# Editing a helical minibinder against PatD

The target is PatD, a heterocyst frequency control protein from cyanobacteria. The binder is a 64-residue miniprotein with two helices joined by a loop.

Target sequence: MLSTSHNRAYQDFLTLLTKFVEKLAKQEQESPQSEIEQNFHELSSWFAENVAQLSSQDLPPAIASRWQGVQTEILREFKLLSTDILFLAASRQQTTQLKRLKSINERLTKLISYCQIMLKNDN

Starting binder: PREREEDEEEIRILRRLRREIRRFIRRLRRQSPEDPGVSEILEELEEKLAEIRIIEKELERREN

Co-folded model of the target and the binder:
């Protein structure tokens, strides 16, 4: 259904998202906020060069239409994630930090499920 | 001293965040004005901008 390069990108994204979730959980115990932003910067740079660059050019029209809908959601959700990461970086009170971390984890869960949707369609 | 340096860094981050949010809002309104999912995202982004304003006002009060 999707191309080999699409599937490779979403599998790699899923792996990177999972590792970021693990790093975030570890940092919650220690909370050096500069590590969270640095780790996200690396993820964001990779996302911009790999997932954001995917196109529908070699996909059949029906598949391309469905792919574009989910891809648009991924792009929007990732941008919302980046705003929450910046908000966390600006937060100095623990209650605010916990609220931002909860939102960040919810967005990561959505992004992971979008990747699973893309990969599941590859029979 | 330390608190002032931390306040200045927080202000810099909040300014970057406000700029990124405003750019995202403009892109969403341009690209997808009729997409029903966009209105929910715009509401969330406007709430973030309002929260930034409250934090900036509190930081300005402390500097004076």
């Amino acid at each position: 259904m999707l191309s080999t390069s699409h599937n490779r990108a979403y599998q790699d994204f899923l792996t990177l998202l999972t590792k970021f979730v693990e790093k975030l959980a570890k940092q919650e115990q220690e909370s050096p906020q500069s590590e969270i932003e640095q780790n996200f910067h690396e993820l964001s740079s990779w996302f911009a060069e790999n997932v954001a660059q995917l196109s529908s050019q070699d996909l059949p029209p029906a598949i391309a239409s469905r792919w574009q809908g989910v891809q648009t959601e991924i792009l929007r959700e990732f941008k919302l994630l980046s705003t929450d990461i910046l908000f966390l970086a600006a937060s100095r009170q623990q209650t605010t930090q916990l609220k931002r971390l909860k939102s960040i984890n919810e967005r990561l869960t959505k992004l992971i499920s979008y990747c699973q949707i893309m990969l599941k369609n590859d029979n | 001293p330390r608190e002032r340096e931390e306040d200045e860094e927080e202000i810099r981050i909040l300014r970057r965040l406000r700029r990124e949010i405003r750019r995202f809002i403009r892109r969403l309104r341009r690209q997808s004005p009729e997409d029903p999912g966009v209105s929910e995202i715009l509401e969330e982004l406007e709430e973030k901008l309002a929260e930034i304003r409250i934090i900036e006002k509190e930081l300005e009060r402390r500097e004076n």

The binder lies across a largely helical face of PatD. From its first helix, I13, L14, L17, I21 and F24 cover a strip running from PatD's A90 back to K79. From its second, I41 and L45 meet PatD's L80, while I52 and I55 meet PatD's F87. Salt bridges surround this core, reaching the target's E37, R76, K79, D84, R92, R100 and R107.

All structures and binding effects described here come from computation, and none has been measured. Each step edits the binder and is compared with the incumbent, the best design so far, which is initially the starting design.

## 1. S32→H/E51→R

S32, in the binder's loop, hydrogen-bonds to PatD's R76. E51, in the second helix, rests against PatD's F87 and forms a salt bridge with its R100.

The variant ranks far lower, and the prediction cannot place it reliably on the target. Arginine at 51 would replace attraction to R100 with repulsion, a plausible cause, though the loop edit may contribute too.

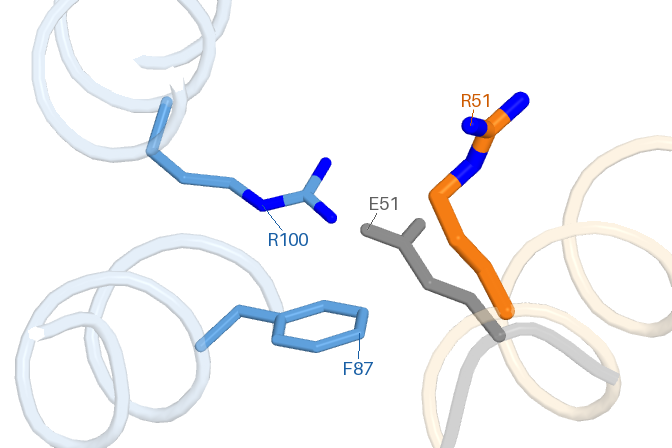
E51→R near PatD's F87 and R100, with the variant laid onto the earlier pose; the old side chain is gray, the new one orange and target residues blue. Throughout, dashed lines are the polar contacts of just the one model drawn; the text goes by what most predictions agree on, which may be fewer bonds.

## 2. E10→Y/F24→I

Both positions are in the first helix. E10 touches PatD's A90 and pairs with its R92, while F24 lies against the target's K79 and L80.

The modelled interaction gets much weaker, and no dependable binding arrangement emerges. Tyrosine gives up a charge pair, and isoleucine lacks the reach and flat face of a phenyl ring. Either loss could matter.

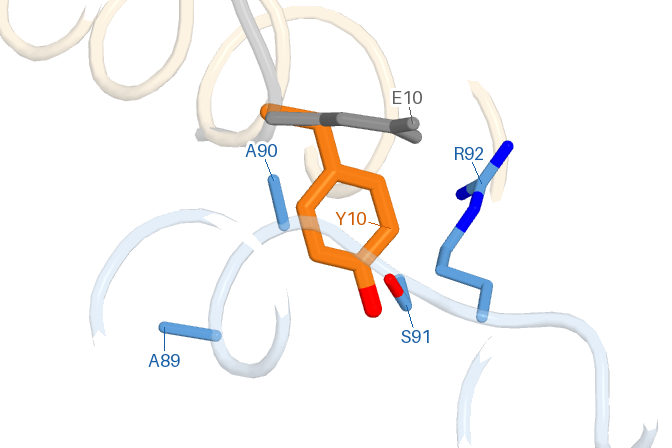
E10→Y beside PatD's A89, A90, S91 and R92, with the variant laid onto the earlier pose.

## 3. F24→V/E51→Y

This step changes one position on each helix: F24, which covers PatD's K79 and L80, and E51, which meets its F87 and R100.

The pair is predicted to be strongly deleterious, with the binder's position left uncertain. Valine probably leaves a gap over L80. Tyrosine might in principle stack with F87, but it offers R100 no negative charge.

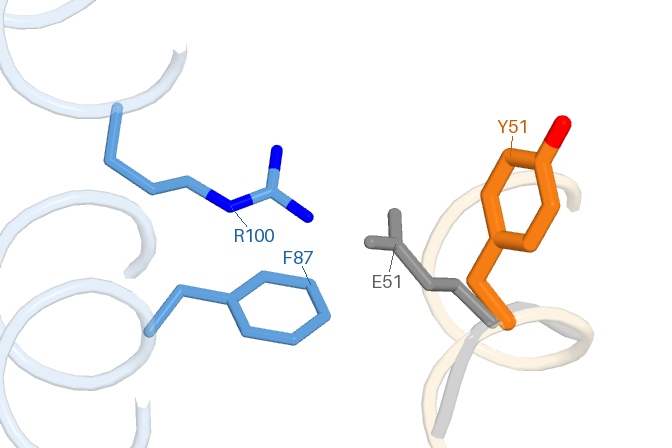
E51→Y with PatD's F87 and R100, the variant superimposed on the earlier pose.

## 4. E20→D/S32→E

E20, in the first helix, forms a salt bridge with PatD's K79. S32 supplies a hydrogen bond from the loop to PatD's R76.

This variant is predicted to bind more weakly. D20 only grazes the target's K79 and L86, and E32 makes no lasting contact. Aspartate keeps the charge but is one carbon shorter, apparently too short to hold the bridge. An acid near a basic residue does not guarantee a pairing.

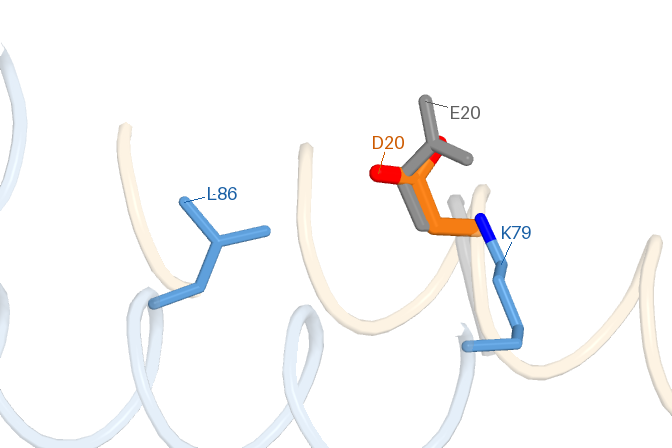
E20→D alongside PatD's K79 and L86.

## 5. D7→N/F24→S

D7, near the binder's N-terminus, pairs with PatD's R92. F24, farther along the same helix, sits against PatD's K79 and L80.

The result ranks far below the incumbent and has no trustworthy placement. Asparagine removes a charge, and serine removes nearly all the nonpolar surface at 24. Position 24 is becoming a suspect, since three smaller replacements have now appeared in large losses.

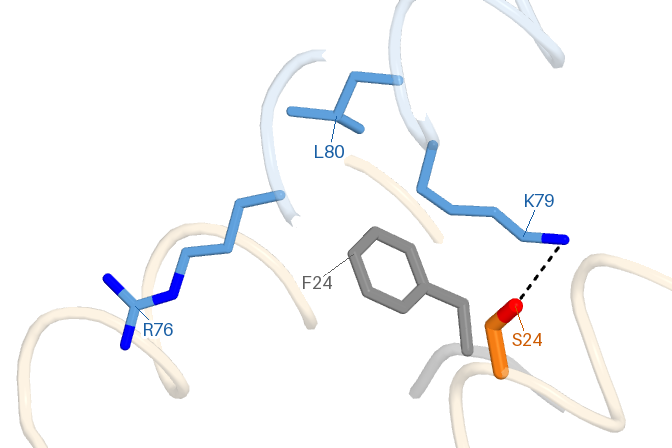
F24→S facing PatD's R76, K79 and L80.

## 6. E20→N/L45→W

E20 bridges to PatD's K79, and L45, in the second helix, contacts PatD's L80.

Predicted binding is much weaker, and the model does not settle on a complex. Asparagine is short and uncharged, so it cannot replace the salt bridge. Tryptophan is hydrophobic, but may be too bulky for the space a leucine fills next to L80.

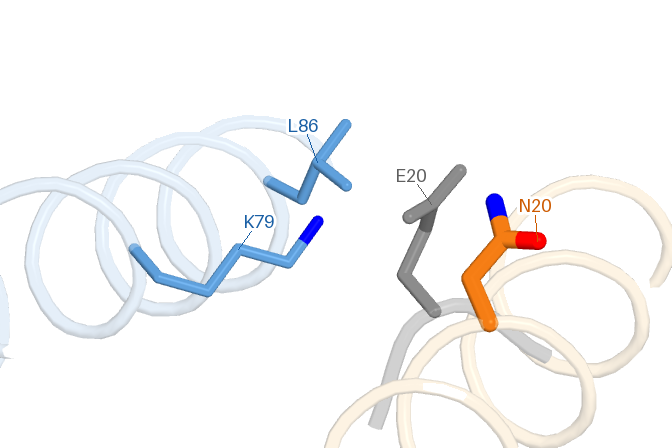
E20→N near PatD's K79 and L86, with the variant laid onto the earlier pose.

## 7. L17→V/L45→S

L17 sits mid-interface on the first helix, touching PatD's T83, L86 and F87. L45 meets PatD's L80 from the second.

The edits are predicted to be highly deleterious, leaving no credible docked structure. Both shrink core side chains, and both valine and serine favor helices less than leucine does. Poorer packing and less stable helices are reasonable explanations.

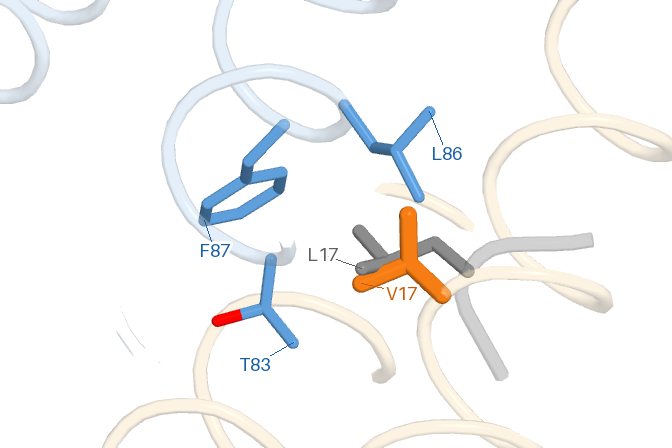
L17→V among PatD's T83, L86 and F87.

## 8. D7→L/K48→R

D7 forms a salt bridge with PatD's R92. K48, in the second helix, pairs with PatD's D84 and leans on its F87, close to the target's positively charged R100 and R107.

The modelled interaction gets far weaker. L7 has no consistent partner, although the binder's E10 gains packing against R92. R48 keeps the same contacts as lysine. The lost bridge at 7 is the visible cost; any penalty from arginine does not show in the contacts.

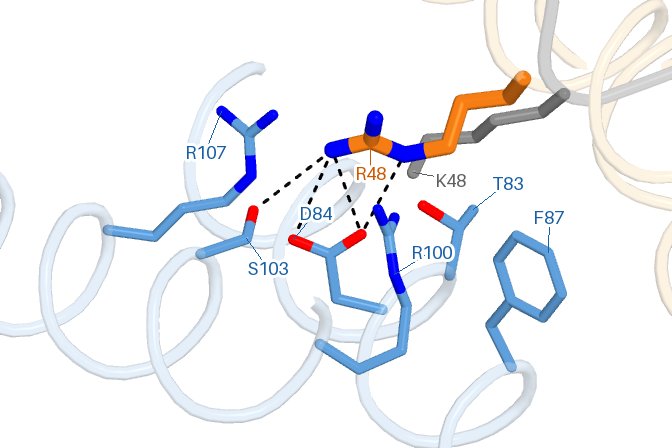
K48→R surrounded by PatD's T83, D84, F87, R100, S103 and R107.

## 9. E10→M/I41→N

E10 meets PatD's A90 and R92. I41, early in the second helix, lies against PatD's R76 and L80.

The design ranks much lower, and its position on PatD is unresolved. Methionine cannot form the salt bridge with R92, while asparagine puts a polar amide beside L80 and tends to destabilize helices. Their separate effects are unknown.

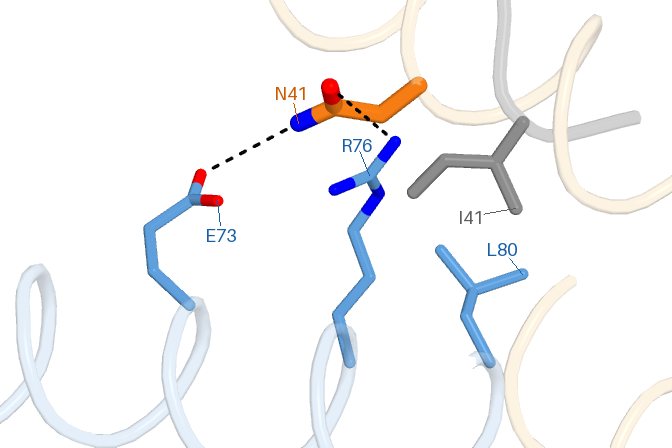
I41→N near PatD's E73, R76 and L80.

## 10. V38→F/E51→Q

V38, at the start of the second helix, only brushes PatD's R76. E51 touches PatD's F87 and pairs with its R100.

This combination is predicted to bind far more weakly. F38 finds no stable contact. Q51 stays against F87 but offers R100 just a hydrogen bond, and the binder's K48 picks up PatD's T83. Glutamine has nearly the shape of glutamate, so the charge at 51 may matter, though a poorly accommodated ring at 38 could also be responsible.

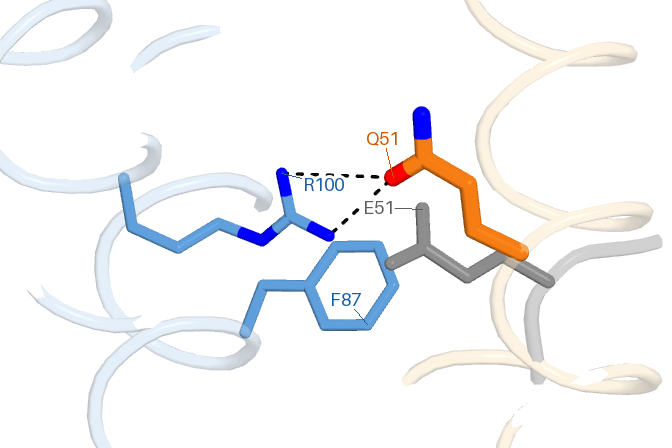
E51→Q next to PatD's F87 and R100.

## 11. E10→Q/V38→T

E10 has its contact with PatD's A90 and its salt bridge to PatD's R92. V38 makes only marginal contact with the target's R76.

The edits are predicted to be roughly neutral, so the starting design remains the incumbent. Q10 lies against A90 and R92 and hydrogen-bonds to the A90 backbone. T38 hydrogen-bonds to R76, and the binder's K48 again reaches PatD's T83. These new contacts may offset the missing salt bridge.

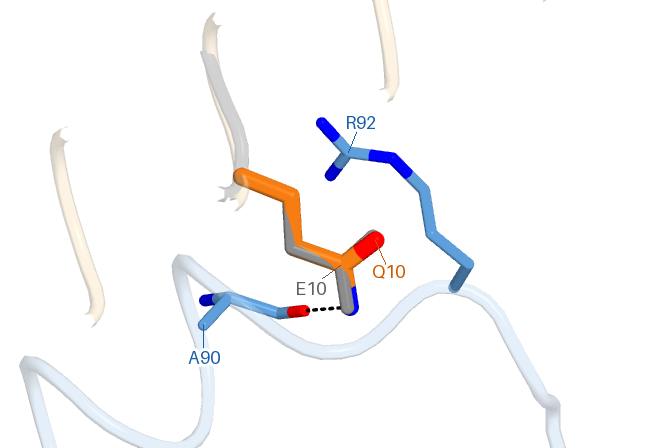
E10→Q with PatD's A90 and R92.

## 12. F24→W/L28→A

F24 covers PatD's K79 and L80. One helical turn later, L28 is just within reach of PatD's R76.

The variant falls far below the incumbent in rank, without a reliable bound structure. Tryptophan preserves aromatic character, but its larger ring system may not fit, even with a neighbor trimmed. Removing the leucine could carry its own cost.

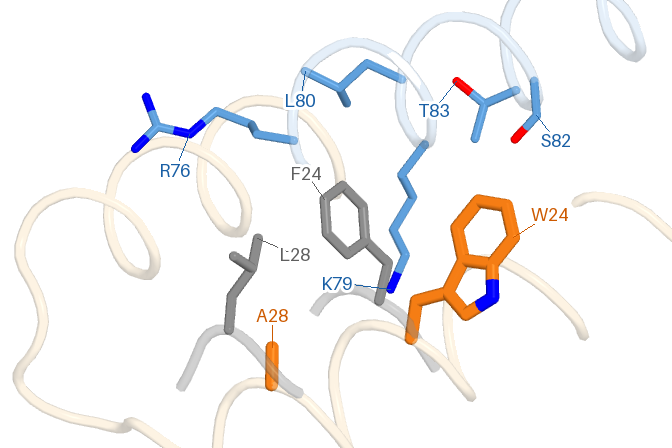
F24→W/L28→A opposite PatD's R76, K79, L80, S82 and T83.

## 13. F24→V/V38→T

F24 contacts PatD's K79 and L80, and V38 sits at the fringe of the interface near PatD's R76.

The modelled interaction gets much weaker, and the complex is again poorly defined. Because V38→T was tolerated alongside E10→Q in step 11, suspicion falls mainly on valine at 24. Together, the variants suggest that this site suits the particular size and shape of phenylalanine.

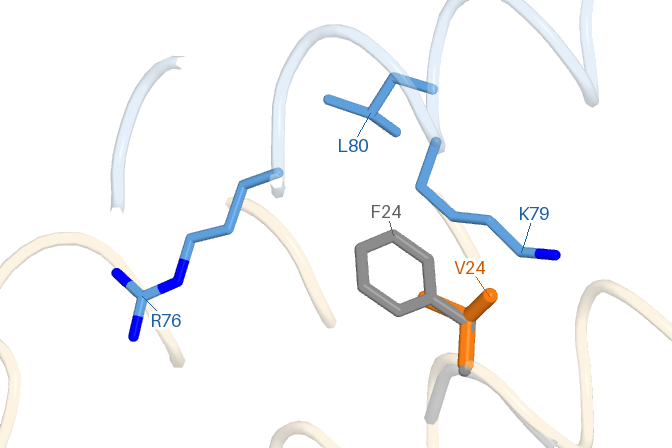
F24→V by PatD's R76, K79 and L80, with the variant superimposed on the earlier pose.

## 14. E20→F/R27→E

E20 holds a salt bridge to PatD's K79. R27, two turns farther along the first helix, has no regular contact with the target.

This design is predicted to bind more tightly and becomes the incumbent, carrying both edits forward. F20 lies against PatD's K79, S82 and T83, while E27 takes over the salt bridge to K79. The binder's K48 also gains contact with T83.

The edits appear complementary: a ring covers more surface than the short side chains tried at 20, and K79 still has an acidic partner. Neither edit is tested alone, so the gain belongs to the pair.

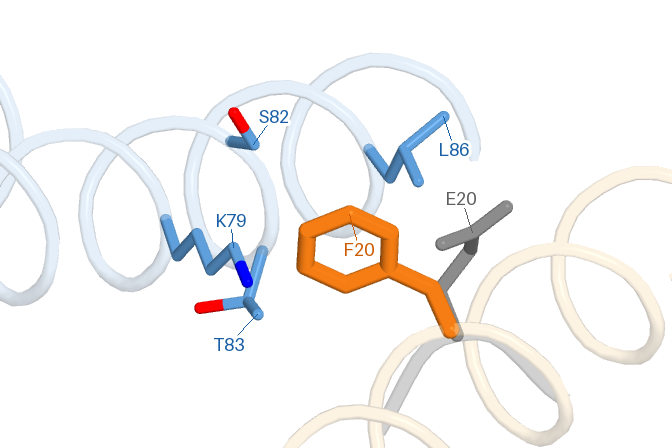
E20→F against PatD's K79, S82, T83 and L86.

## 15. I41→T/E44→Q

In the second helix, I41 touches PatD's R76 and L80, and E44 forms a salt bridge with PatD's R107.

The pair is predicted to be beneficial, and both edits pass into the new incumbent. T41 keeps the L80 contact but lets go of R76. Q44 hydrogen-bonds to R107 and also reaches L80. Elsewhere, the binder's L14 regains its contact with PatD's F87, and the binder's D35 comes near the similarly charged E73 of the target.

A neutral amide may sit more comfortably than a carboxylate beside L80. Threonine, unlike the asparagine of step 9, retains the branched shape of isoleucine and a methyl group. The contacts cannot say which edit helps.

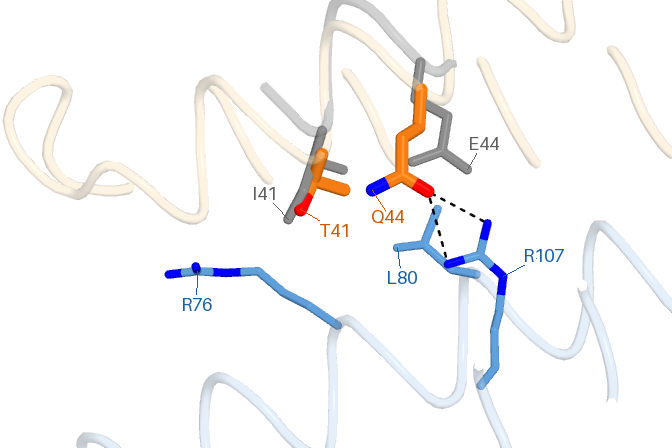
I41→T/E44→Q with PatD's R76, L80 and R107.

## 16. F24→V/K48→R

In the incumbent, F24 contacts PatD's R76 as well as its K79 and L80. K48 rests on the target's T83 and F87 and pairs with its D84, near its R107.

The variant ranks far lower and cannot be placed with confidence. Added packing at 20 evidently does not rescue this combination. Valine at 24 is again a likely cause, though arginine at 48 has also appeared in a large loss.

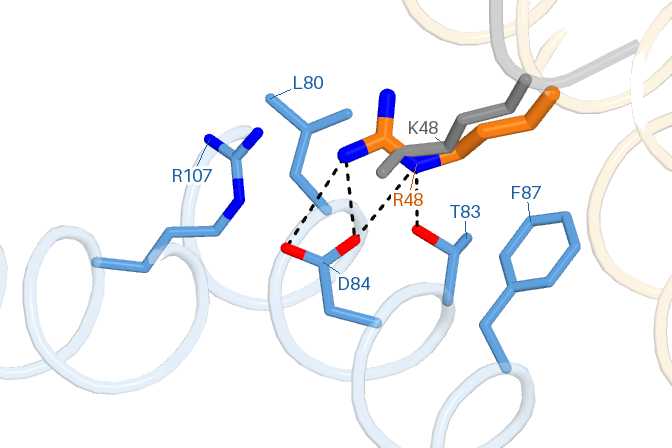
K48→R among PatD's L80, T83, D84, F87 and R107.

## 17. V38→T/K48→R

V38 still makes glancing contact with PatD's R76. K48 sits against PatD's T83 and F87, bridging to its D84 with its R107 nearby.

The predicted interaction gets much weaker. T38 only skims R76, and R48 keeps D84 and F87 but loses T83. The binder's F24 also loses its contact with R76, as does its Q31, which had hydrogen-bonded there.

Given the earlier tolerance of V38→T, arginine is the likelier cause, although the background has changed. Its broad guanidinium group may fit this site less well than lysine's compact tip.

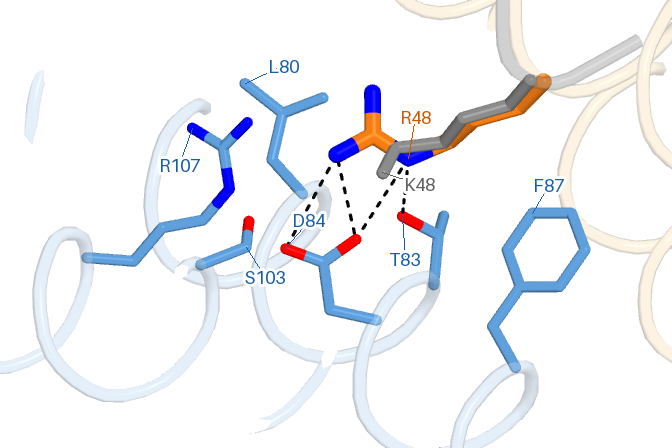
K48→R with PatD's L80, T83, D84, F87, S103 and R107.

## The resulting design

The best design is the incumbent from step 15, carrying E20→F/R27→E/I41→T/E44→Q. It ranks far higher than the start, and its interface is predicted with confidence.

Final binder: PREREEDEEEIRILRRLRRFIRRFIRELRRQSPEDPGVSETLEQLEEKLAEIRIIEKELERREN

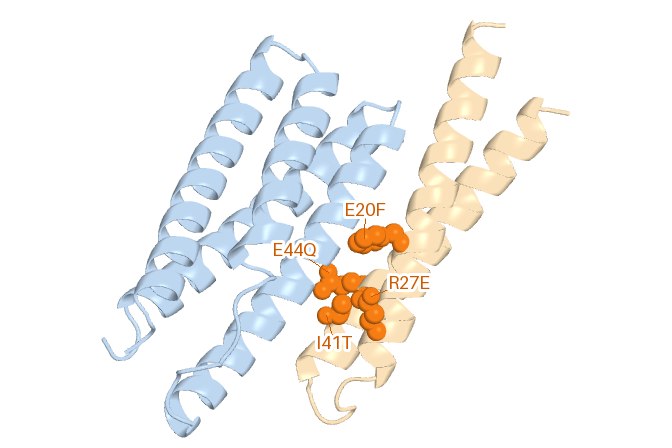
The whole final complex, with PatD pale blue, the binder pale orange and side chains that differ from the start as orange spheres.

## What PatD wants from a binder

The predictions favor a nonpolar core over PatD's L80, T83, L86, F87, A89 and A90, supplied by the binder's I13, L14, L17, F20, F24, L45 and I52. Phenylalanine at 24 has the most consistent support, since every smaller or larger replacement accompanies a large predicted loss. Keeping leucine at 17 and 45 is also favored, on thinner evidence. Beside L80, the binder's T41 and Q44 work as a pair.

Around the core, the predictions favor acidic side chains facing the target's basic rim. The binder's E6, D7 and E10 meet R92, its E27 meets K79, its D35 meets R76, and its E51 meets K99 and R100. Glutamine is acceptable at 10 alongside T38, and at 44 alongside T41. PatD's D84 takes a positive partner, with lysine preferred at binder position 48.

Because every step changes two residues, these preferences remain inferences. The predictions argue against resizing F24, shortening the core leucines, placing short polar residues at 20, removing the acid at 7 or 51, adding bulky rings at 38 or 45, and treating arginine as interchangeable with lysine at 48.